# Nanobody recognition of a FAS1 domain-containing protein

The target was a FAS1 domain-containing protein from Pseudomonadota.

Target sequence: MIMMTNAIEAAGFSVFARMLRTSPFGDLLQSGGPYTIFAPTDAAFSKFPLGAFRTLMEADEQLLRSVAGYHFAAGKVVSARFVGKRIRAVTYSGQSLIIDGRDGLRVNAAIIAQPDVLIGACVVHGIDGVLWPREPEALAR

Starting nanobody, numbered sequentially along its chain: QVQLVESGGALVQPGGSLRLSCAASGFTSEILRVRWYRQAPGKEREWVAGMTVFTGSTSYEDSVKGRFTISRDDARNTVYLQMNSLKPEDTAVYYCNVHSTRQYWGQGTQVTVSS

Folding the sequences together gives this model.
Amino acid sequence: MIMMTNAIEAAGFSVFARMLRTSPFGDLLQSGGPYTIFAPTDAAFSKFPLGAFRTLMEADEQLLRSVAGYHFAAGKVVSARFVGKRIRAVTYSGQSLIIDGRDGLRVNAAIIAQPDVLIGACVVHGIDGVLWPREPEALAR
Amino acid sequence: QVQLVESGGALVQPGGSLRLSCAASGFTSEILRVRWYRQAPGKEREWVAGMTVFTGSTSYEDSVKGRFTISRDDARNTVYLQMNSLKPEDTAVYYCNVHSTRQYWGQGTQVTVSS
């Protein structure tokens, strides 16, 4: 079976693909979409302390779903749609990202370094950092 | 075996300060997030403050912003909550929460703000 995760890996996002395979996102990737996916490059992961990355890869479903889902937004939104704009996008973790195209392309603090990688009905934007949800949404009410 | 031990809870007058400590031991994996929660009598447990360990990024519930500060001493493997300008509505049992491969909770420490 060919999976979206395999296509993401083949496009050069090997570490991100491994994170997705570990998380419970497999069903979402197969049955949902189209998606806009903010994929950290393999170089972005090299900035990560190895111990912290290893711990994340062994983490419980709640943490993995929260972190992985924060990289996915609904719809296929190519980078041209961001140019000159500052957009708030809700992610599959339930928290929002800020996409800022007014002076280069950014999502939160990360640079969109490899925009518009088309994979089926989805678009992948390669980013130079891992996106982390700041607040615990489930318990913050 | 993983253990989280909170201390520093006390009775204090309004406007006072306290520092809570949470000593973490027995972890074999990295700690990814540290958080403080509190639970007042008859209420649900609520999130107060959090920190992503490897970035140092902190976040706070609106009612404590500017008054509370979460911090961590890596050398002592201890998480702190500095609480300033305490108000009666801050009265609660405060819980340390550490997220490594799973979440771990301390036993709680009582903070009482009363004149």

All structures and outcomes here are computer predictions, judged from the modelled interface and not measured.

## CDR2, CDR3 and the target's W132 and D60

The first mutant was T52->I + T55->Q + H99->Y. The nanobody's T52 and T55, in CDR2, had no steady contacts, while H99 in CDR3 hydrogen-bonded to target D60 and lay against L63. The combination was predicted to stabilize the complex and became the parent, the design on which further mutations were made. I52 now rested on target W132, Q55 grazed V130 and W132, and Y99 kept the histidine's contacts, although the nanobody's R33 lost a hydrogen bond to the backbone of target P133. New nonpolar contact with W132 may have helped, but no mutation was tested alone.

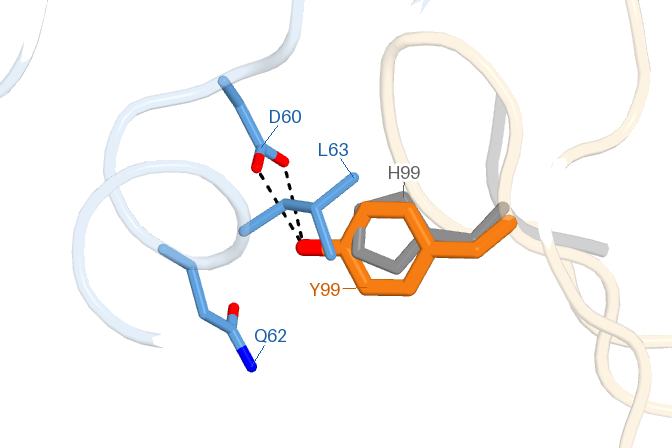
H99->Y beside target D60, Q62 and L63, with the old side chain gray, the new one orange and target residues blue. Dashes in these pictures mark polar contacts in a single prediction; the text follows the consensus of the predictions, so the two can differ.

In L32->V + S59->D, the CDR1 leucine had been seated against target A52, T55 and L56, and the CDR2 serine against R134. Predicted affinity fell sharply, and no reliable binding pose emerged. The shorter valine may have failed to reach the leucine's partners. Aspartate might have been expected to suit R134, but any such benefit did not show.

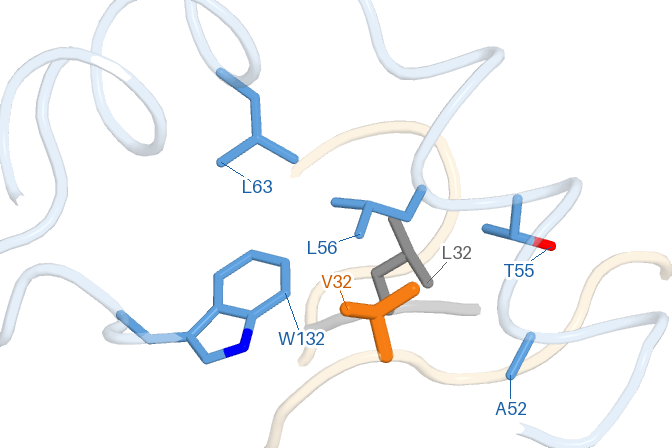
L32->V near target A52, T55, L56, L63 and W132.

L32->W + I52->T enlarged the same leucine and replaced the isoleucine lying on target W132. This mutant ranked far worse and could not be placed with confidence. Since the starting design had docked with T52, suspicion fell mainly on tryptophan, which may have been too bulky for position 32.

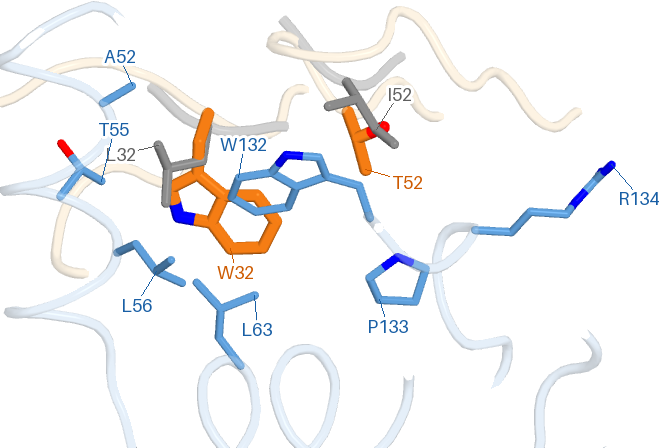
L32->W + I52->T with target A52, T55, L56, W132 and R134.

## The patch around the target's F48 and P49

R33->S + F54->Y changed an arginine that only brushed target L63 and P133, and a phenylalanine nestled among F48, P49, A52 and W132. The predicted effect was strongly negative, and the pose became uncertain. Tyrosine may have pushed a hydroxyl into a nonpolar patch, although the loss of arginine could also have mattered.

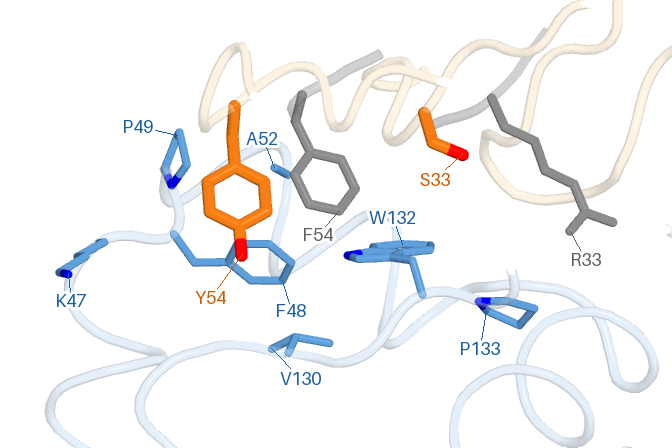
R33->S + F54->Y with target F48, P49, A52, W132 and P133.

E30->W + R33->E altered CDR1, where E30 lay against target G51 and A52 and hydrogen-bonded through its backbone to T55, while R33 made only glancing contact. The pair was predicted to weaken binding greatly. With no dependable pose, the effects of added bulk and reversed charge could not be separated.

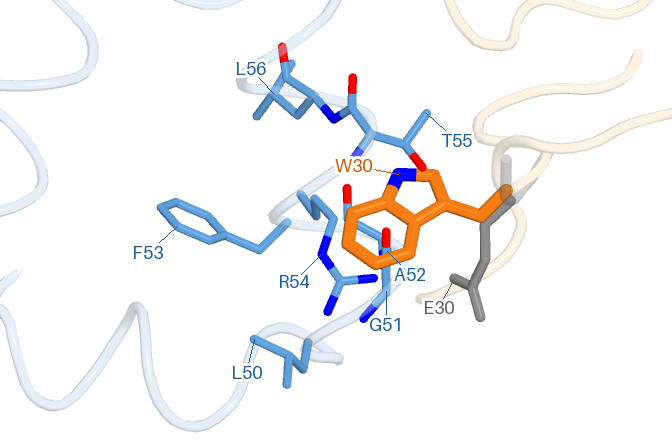
E30->W laid onto the parent's pose, near target G51, A52 and T55.

F54->M + T101->M replaced the ring on the target's F48 patch and a CDR3 threonine that touched target E58 and shared a backbone hydrogen bond with D60. The mutant ranked much worse, with no credible docking. Methionine is hydrophobic but flexible, and at position 54 it may have been a poor substitute for a flat ring.

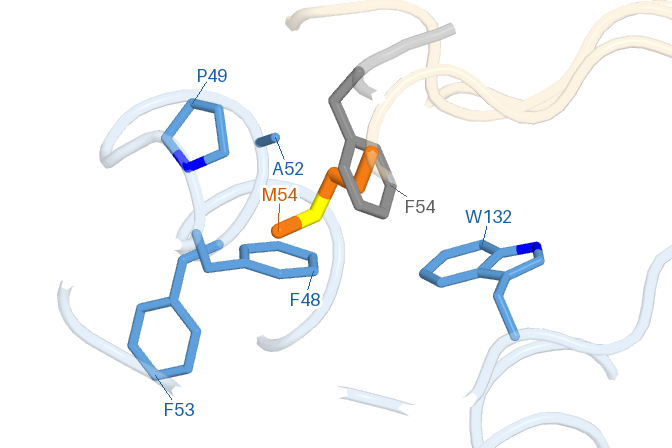
F54->M laid onto the parent's pose, near target F48, P49, A52 and W132.

L32->M + F54->G changed the nanobody residues flanking target A52, the leucine also touching T55 and L56 and the phenylalanine F48, P49 and W132. It was predicted to destabilize the complex severely, and no pose was well supported. Glycine removed the ring altogether, probably leaving the patch uncovered, and methionine may have added to the cost.

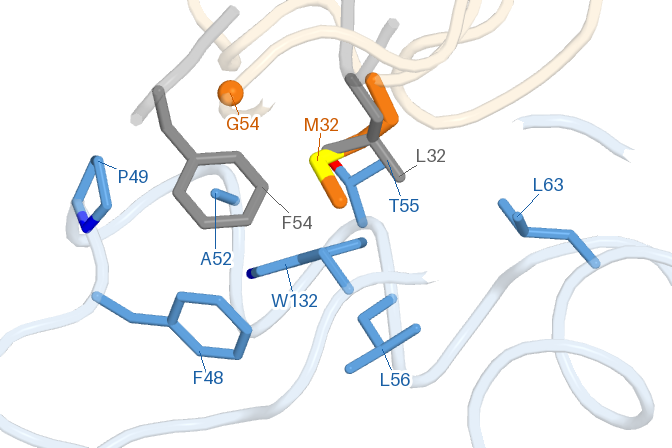
L32->M + F54->G with target F48, P49, A52, T55, L56 and W132.

R33->Q + F54->W again paired the arginine skimming target L63 and P133 with the phenylalanine on the F48 patch. Predicted affinity rose substantially, and this mutant became the parent. Q33 hydrogen-bonded to target W132, and W54 kept all the phenylalanine's partners, while the nanobody's S29 and E30 gave up packing on target T55 and A52, respectively. The broader ring may have covered the patch more fully, and glutamine supplied a polar contact that arginine had lacked, so either or both could explain the gain.

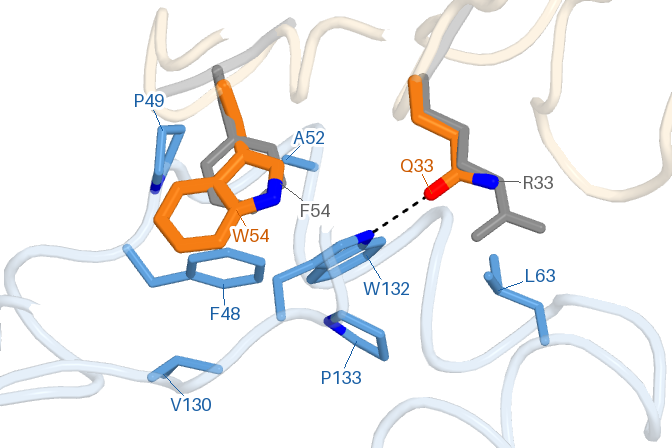
R33->Q + F54->W with target F48, P49, A52, W132 and P133.

## The flanks at the target's D60, R134 and E58

I52->V + Y99->W trimmed the isoleucine, which now touched target W132 and R134, and enlarged the tyrosine that hydrogen-bonded to D60 and lay against L63. The mutant ranked worse. V52 kept the same partners, and contact with target R134 passed from the nanobody's S59 to S57. W99 rested on target Q62 and L63 but no longer engaged D60, and that lost hydrogen bond was a plausible cause.

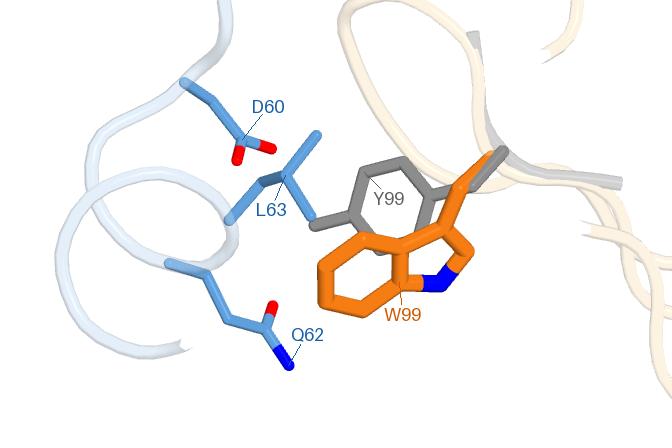
Y99->W beside target D60, Q62 and L63.

W54->F + S57->R + T58->I restored phenylalanine on the F48 patch and replaced CDR2 residues that lightly touched target R134. The predicted effect was negative. F54 kept the tryptophan's partners, I58 made no steady contact, and R57 lay against target R134, bringing positive charges together. Repulsion, the smaller ring or both probably outweighed some new packing of the nanobody's Q33 on target W132.

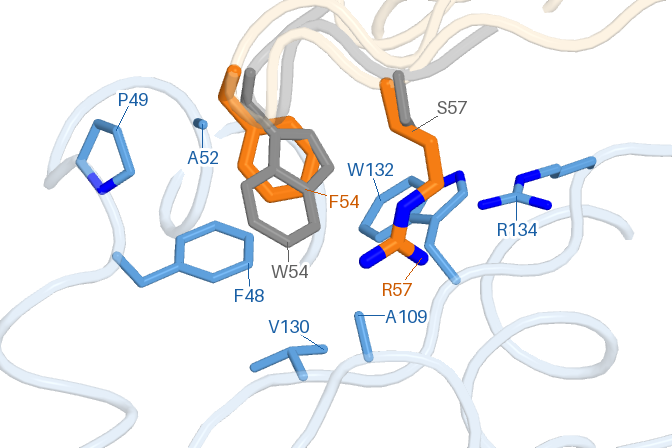
W54->F + S57->R with target F48, P49, A52, W132 and R134.

E30->Y + T101->V changed residues that used their backbones to hydrogen-bond to target T55 and D60, respectively. E30 also contacted target G51 and A52, and T101 touched E58. Predicted affinity was essentially unchanged, and the parent was retained. Y30 packed on G51 and A52 and V101 on E58, while the nanobody's W54 lost touch with A52. The bonds to T55 and D60 survived, which probably explained the tolerance, since main-chain bonds need no particular side chain as long as the loop holds its shape.

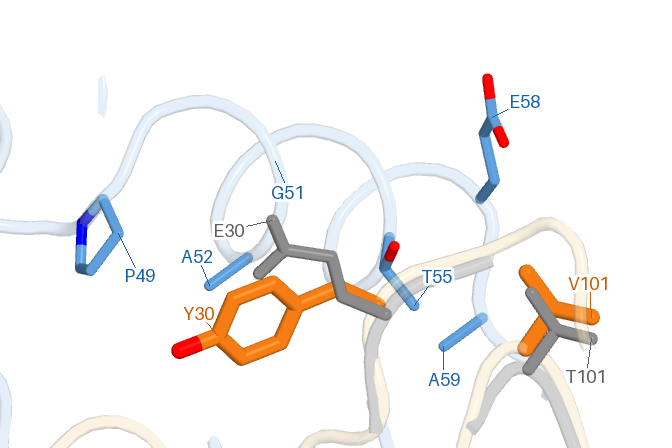
E30->Y + T101->V with target G51, A52, T55, E58 and A59.

## The helical face at the target's A52, T55 and L56

In L32->N + R35->K + S59->G, the leucine had spanned target A52, T55, L56 and now W132, the arginine had rested on P136, and the serine had hydrogen-bonded to the backbone of R134. The mutant ranked far worse and lacked a trustworthy pose. Asparagine is close to leucine in size but polar, so it probably suited this largely nonpolar site poorly. Glycine also removed the serine hydroxyl, and the share of each mutation remained unknown.

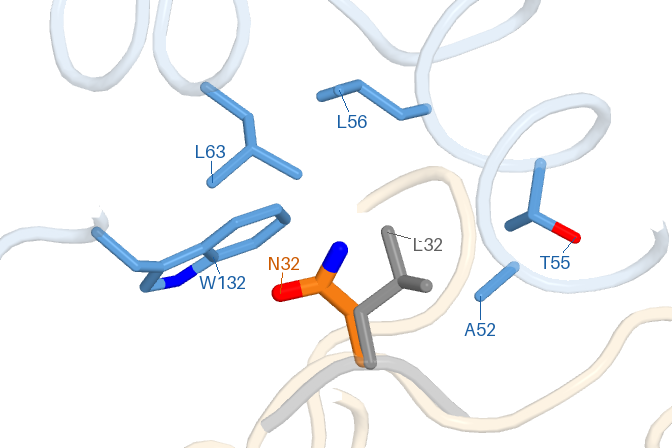
L32->N laid onto the parent's pose, near target A52, T55, L56 and W132.

L32->M + T101->Y altered that central leucine along with the threonine beside target E58 and D60. It was predicted to weaken binding markedly, and the nanobody shifted on the target. M32 touched only A52 and W132, while Y101 lay on G51, A52 and T55 and hydrogen-bonded to the backbone of A52. The nanobody's Q33 gained bonds to the backbones of target P133 and R134, but E30 lost its bond to T55, and R35 and Y37 left P136. The new contacts apparently did not make up for the arrangement they displaced.

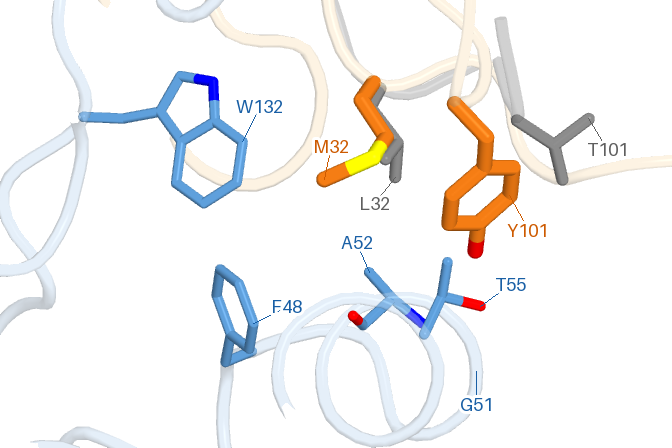
L32->M + T101->Y, with the parent laid onto the mutant's pose, near target G51, A52, T55 and W132.

## The nanobody's positions 54 and 99 and their surroundings

I52->L + W54->Q + S100->T changed the CDR2 residues packed on target W132, along with a CDR3 serine that grazed target T55, A59 and L63. Predicted affinity dropped steeply, and the docking was unresolved. Exchanging the large ring on the F48 patch for a polar amide was the likeliest cause, though the subtler mutations could have contributed.

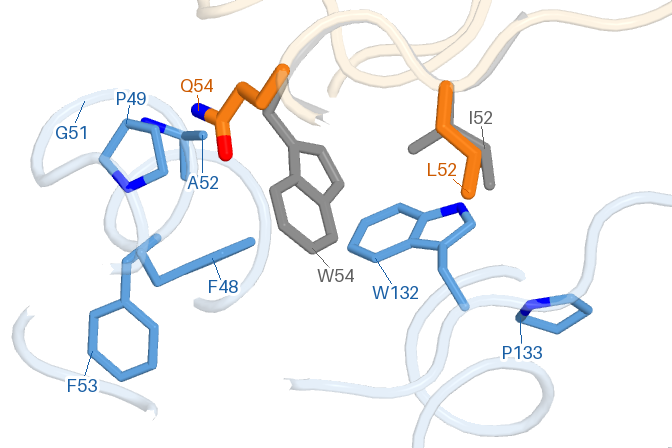
I52->L + W54->Q laid onto the parent's pose, near target F48, P49, A52, W132 and P133.

W54->P + Y99->R replaced the tryptophan on target F48, P49, A52 and W132 and the tyrosine bonded to D60. This was predicted to destabilize the complex considerably. R99 formed a salt bridge with D60, and the nanobody's Q55 bonded to the backbone of target V130. However, P54 reached only F48 and A52, and the nanobody's Q33 lost its bond to W132. The new polar contacts seemingly could not repay the losses around W132.

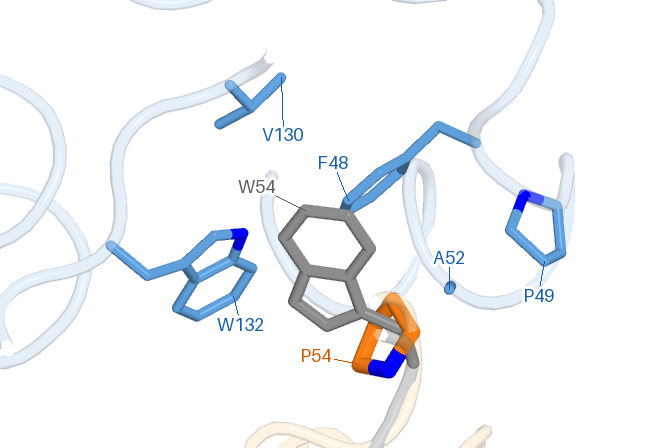
W54->P with target F48, P49, A52, V130 and W132.

Q55->D + Y99->S + S100->G combined mutations at the tyrosine against target D60 and L63 and at lightly engaged residues, Q55 near target V130 and S100 near T55, A59 and L63. The mutant ranked far worse, without a convincing pose. Serine was probably too short to stand in for tyrosine, and glycine may have loosened CDR3.

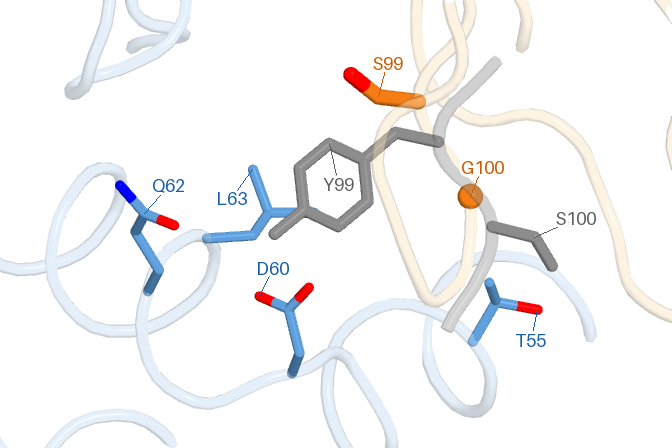
Y99->S + S100->G with target T55, D60, Q62 and L63.

L32->T + R35->D + Y99->R replaced the leucine on the target's helical face, the arginine on P136 and the tyrosine at D60. The predicted effect was heavily negative, with no clear pose. Threonine offered less nonpolar surface than leucine, and aspartate reversed a charge not far from target E135. Either may have been responsible, and R99 had not been tested alone.

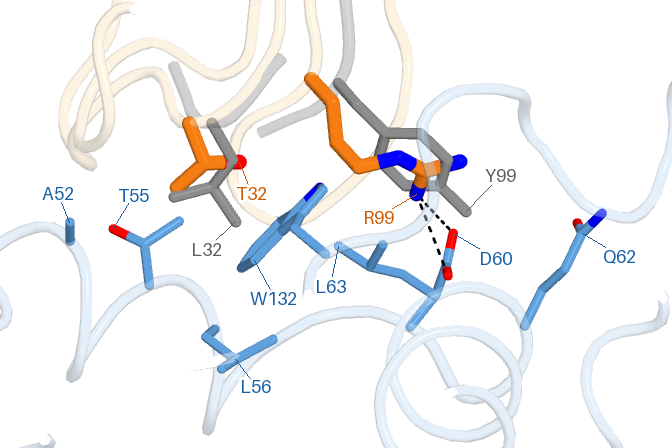
L32->T + Y99->R with target A52, T55, L56, D60, L63 and W132.

## What the target favors in a binder

The best design carried R33->Q + T52->I + F54->W + T55->Q + H99->Y. It ranked far better than the starting nanobody, with a confidently predicted interface.

Final sequence: QVQLVESGGALVQPGGSLRLSCAASGFTSEILQVRWYRQAPGKEREWVAGMIVWQGSTSYEDSVKGRFTISRDDARNTVYLQMNSLKPEDTAVYYCNVYSTRQYWGQGTQVTVSS

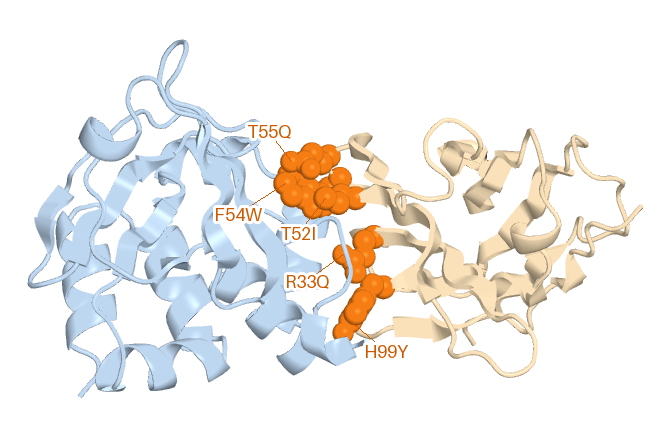
The whole final complex, with the target pale blue, the nanobody pale orange and side chains that differ from the start as orange spheres.

The predictions favored a nonpolar core around target W132 and A52. At nanobody position 54 they preferred a large ring without a hydroxyl, ideally tryptophan, covering target F48 and P49. At position 32 they favored leucine against target T55 and L56, as every mutant that replaced it ranked far worse. Isoleucine at 52 and a neutral hydrogen-bonding glutamine at 33 completed the contacts with W132.

At the edges, they favored tyrosine at 99, which both hydrogen-bonded to target D60 and packed on L63. The best design also kept S59 bonded to the backbone of target R134, and R35, Y37 and W47 against target P136. Positions 30 and 101 contributed backbone hydrogen bonds and accepted tyrosine and valine, though mutants with tryptophan at 30, or methionine or tyrosine at 101, fared poorly.

The predictions argued against small, flexible or polar residues at 54, reshaping the leucine at 32, losing the bond from 99 to target D60, and placing positive charge beside target R134. Because mutations always came in groups, these preferences remain inferences about individual positions.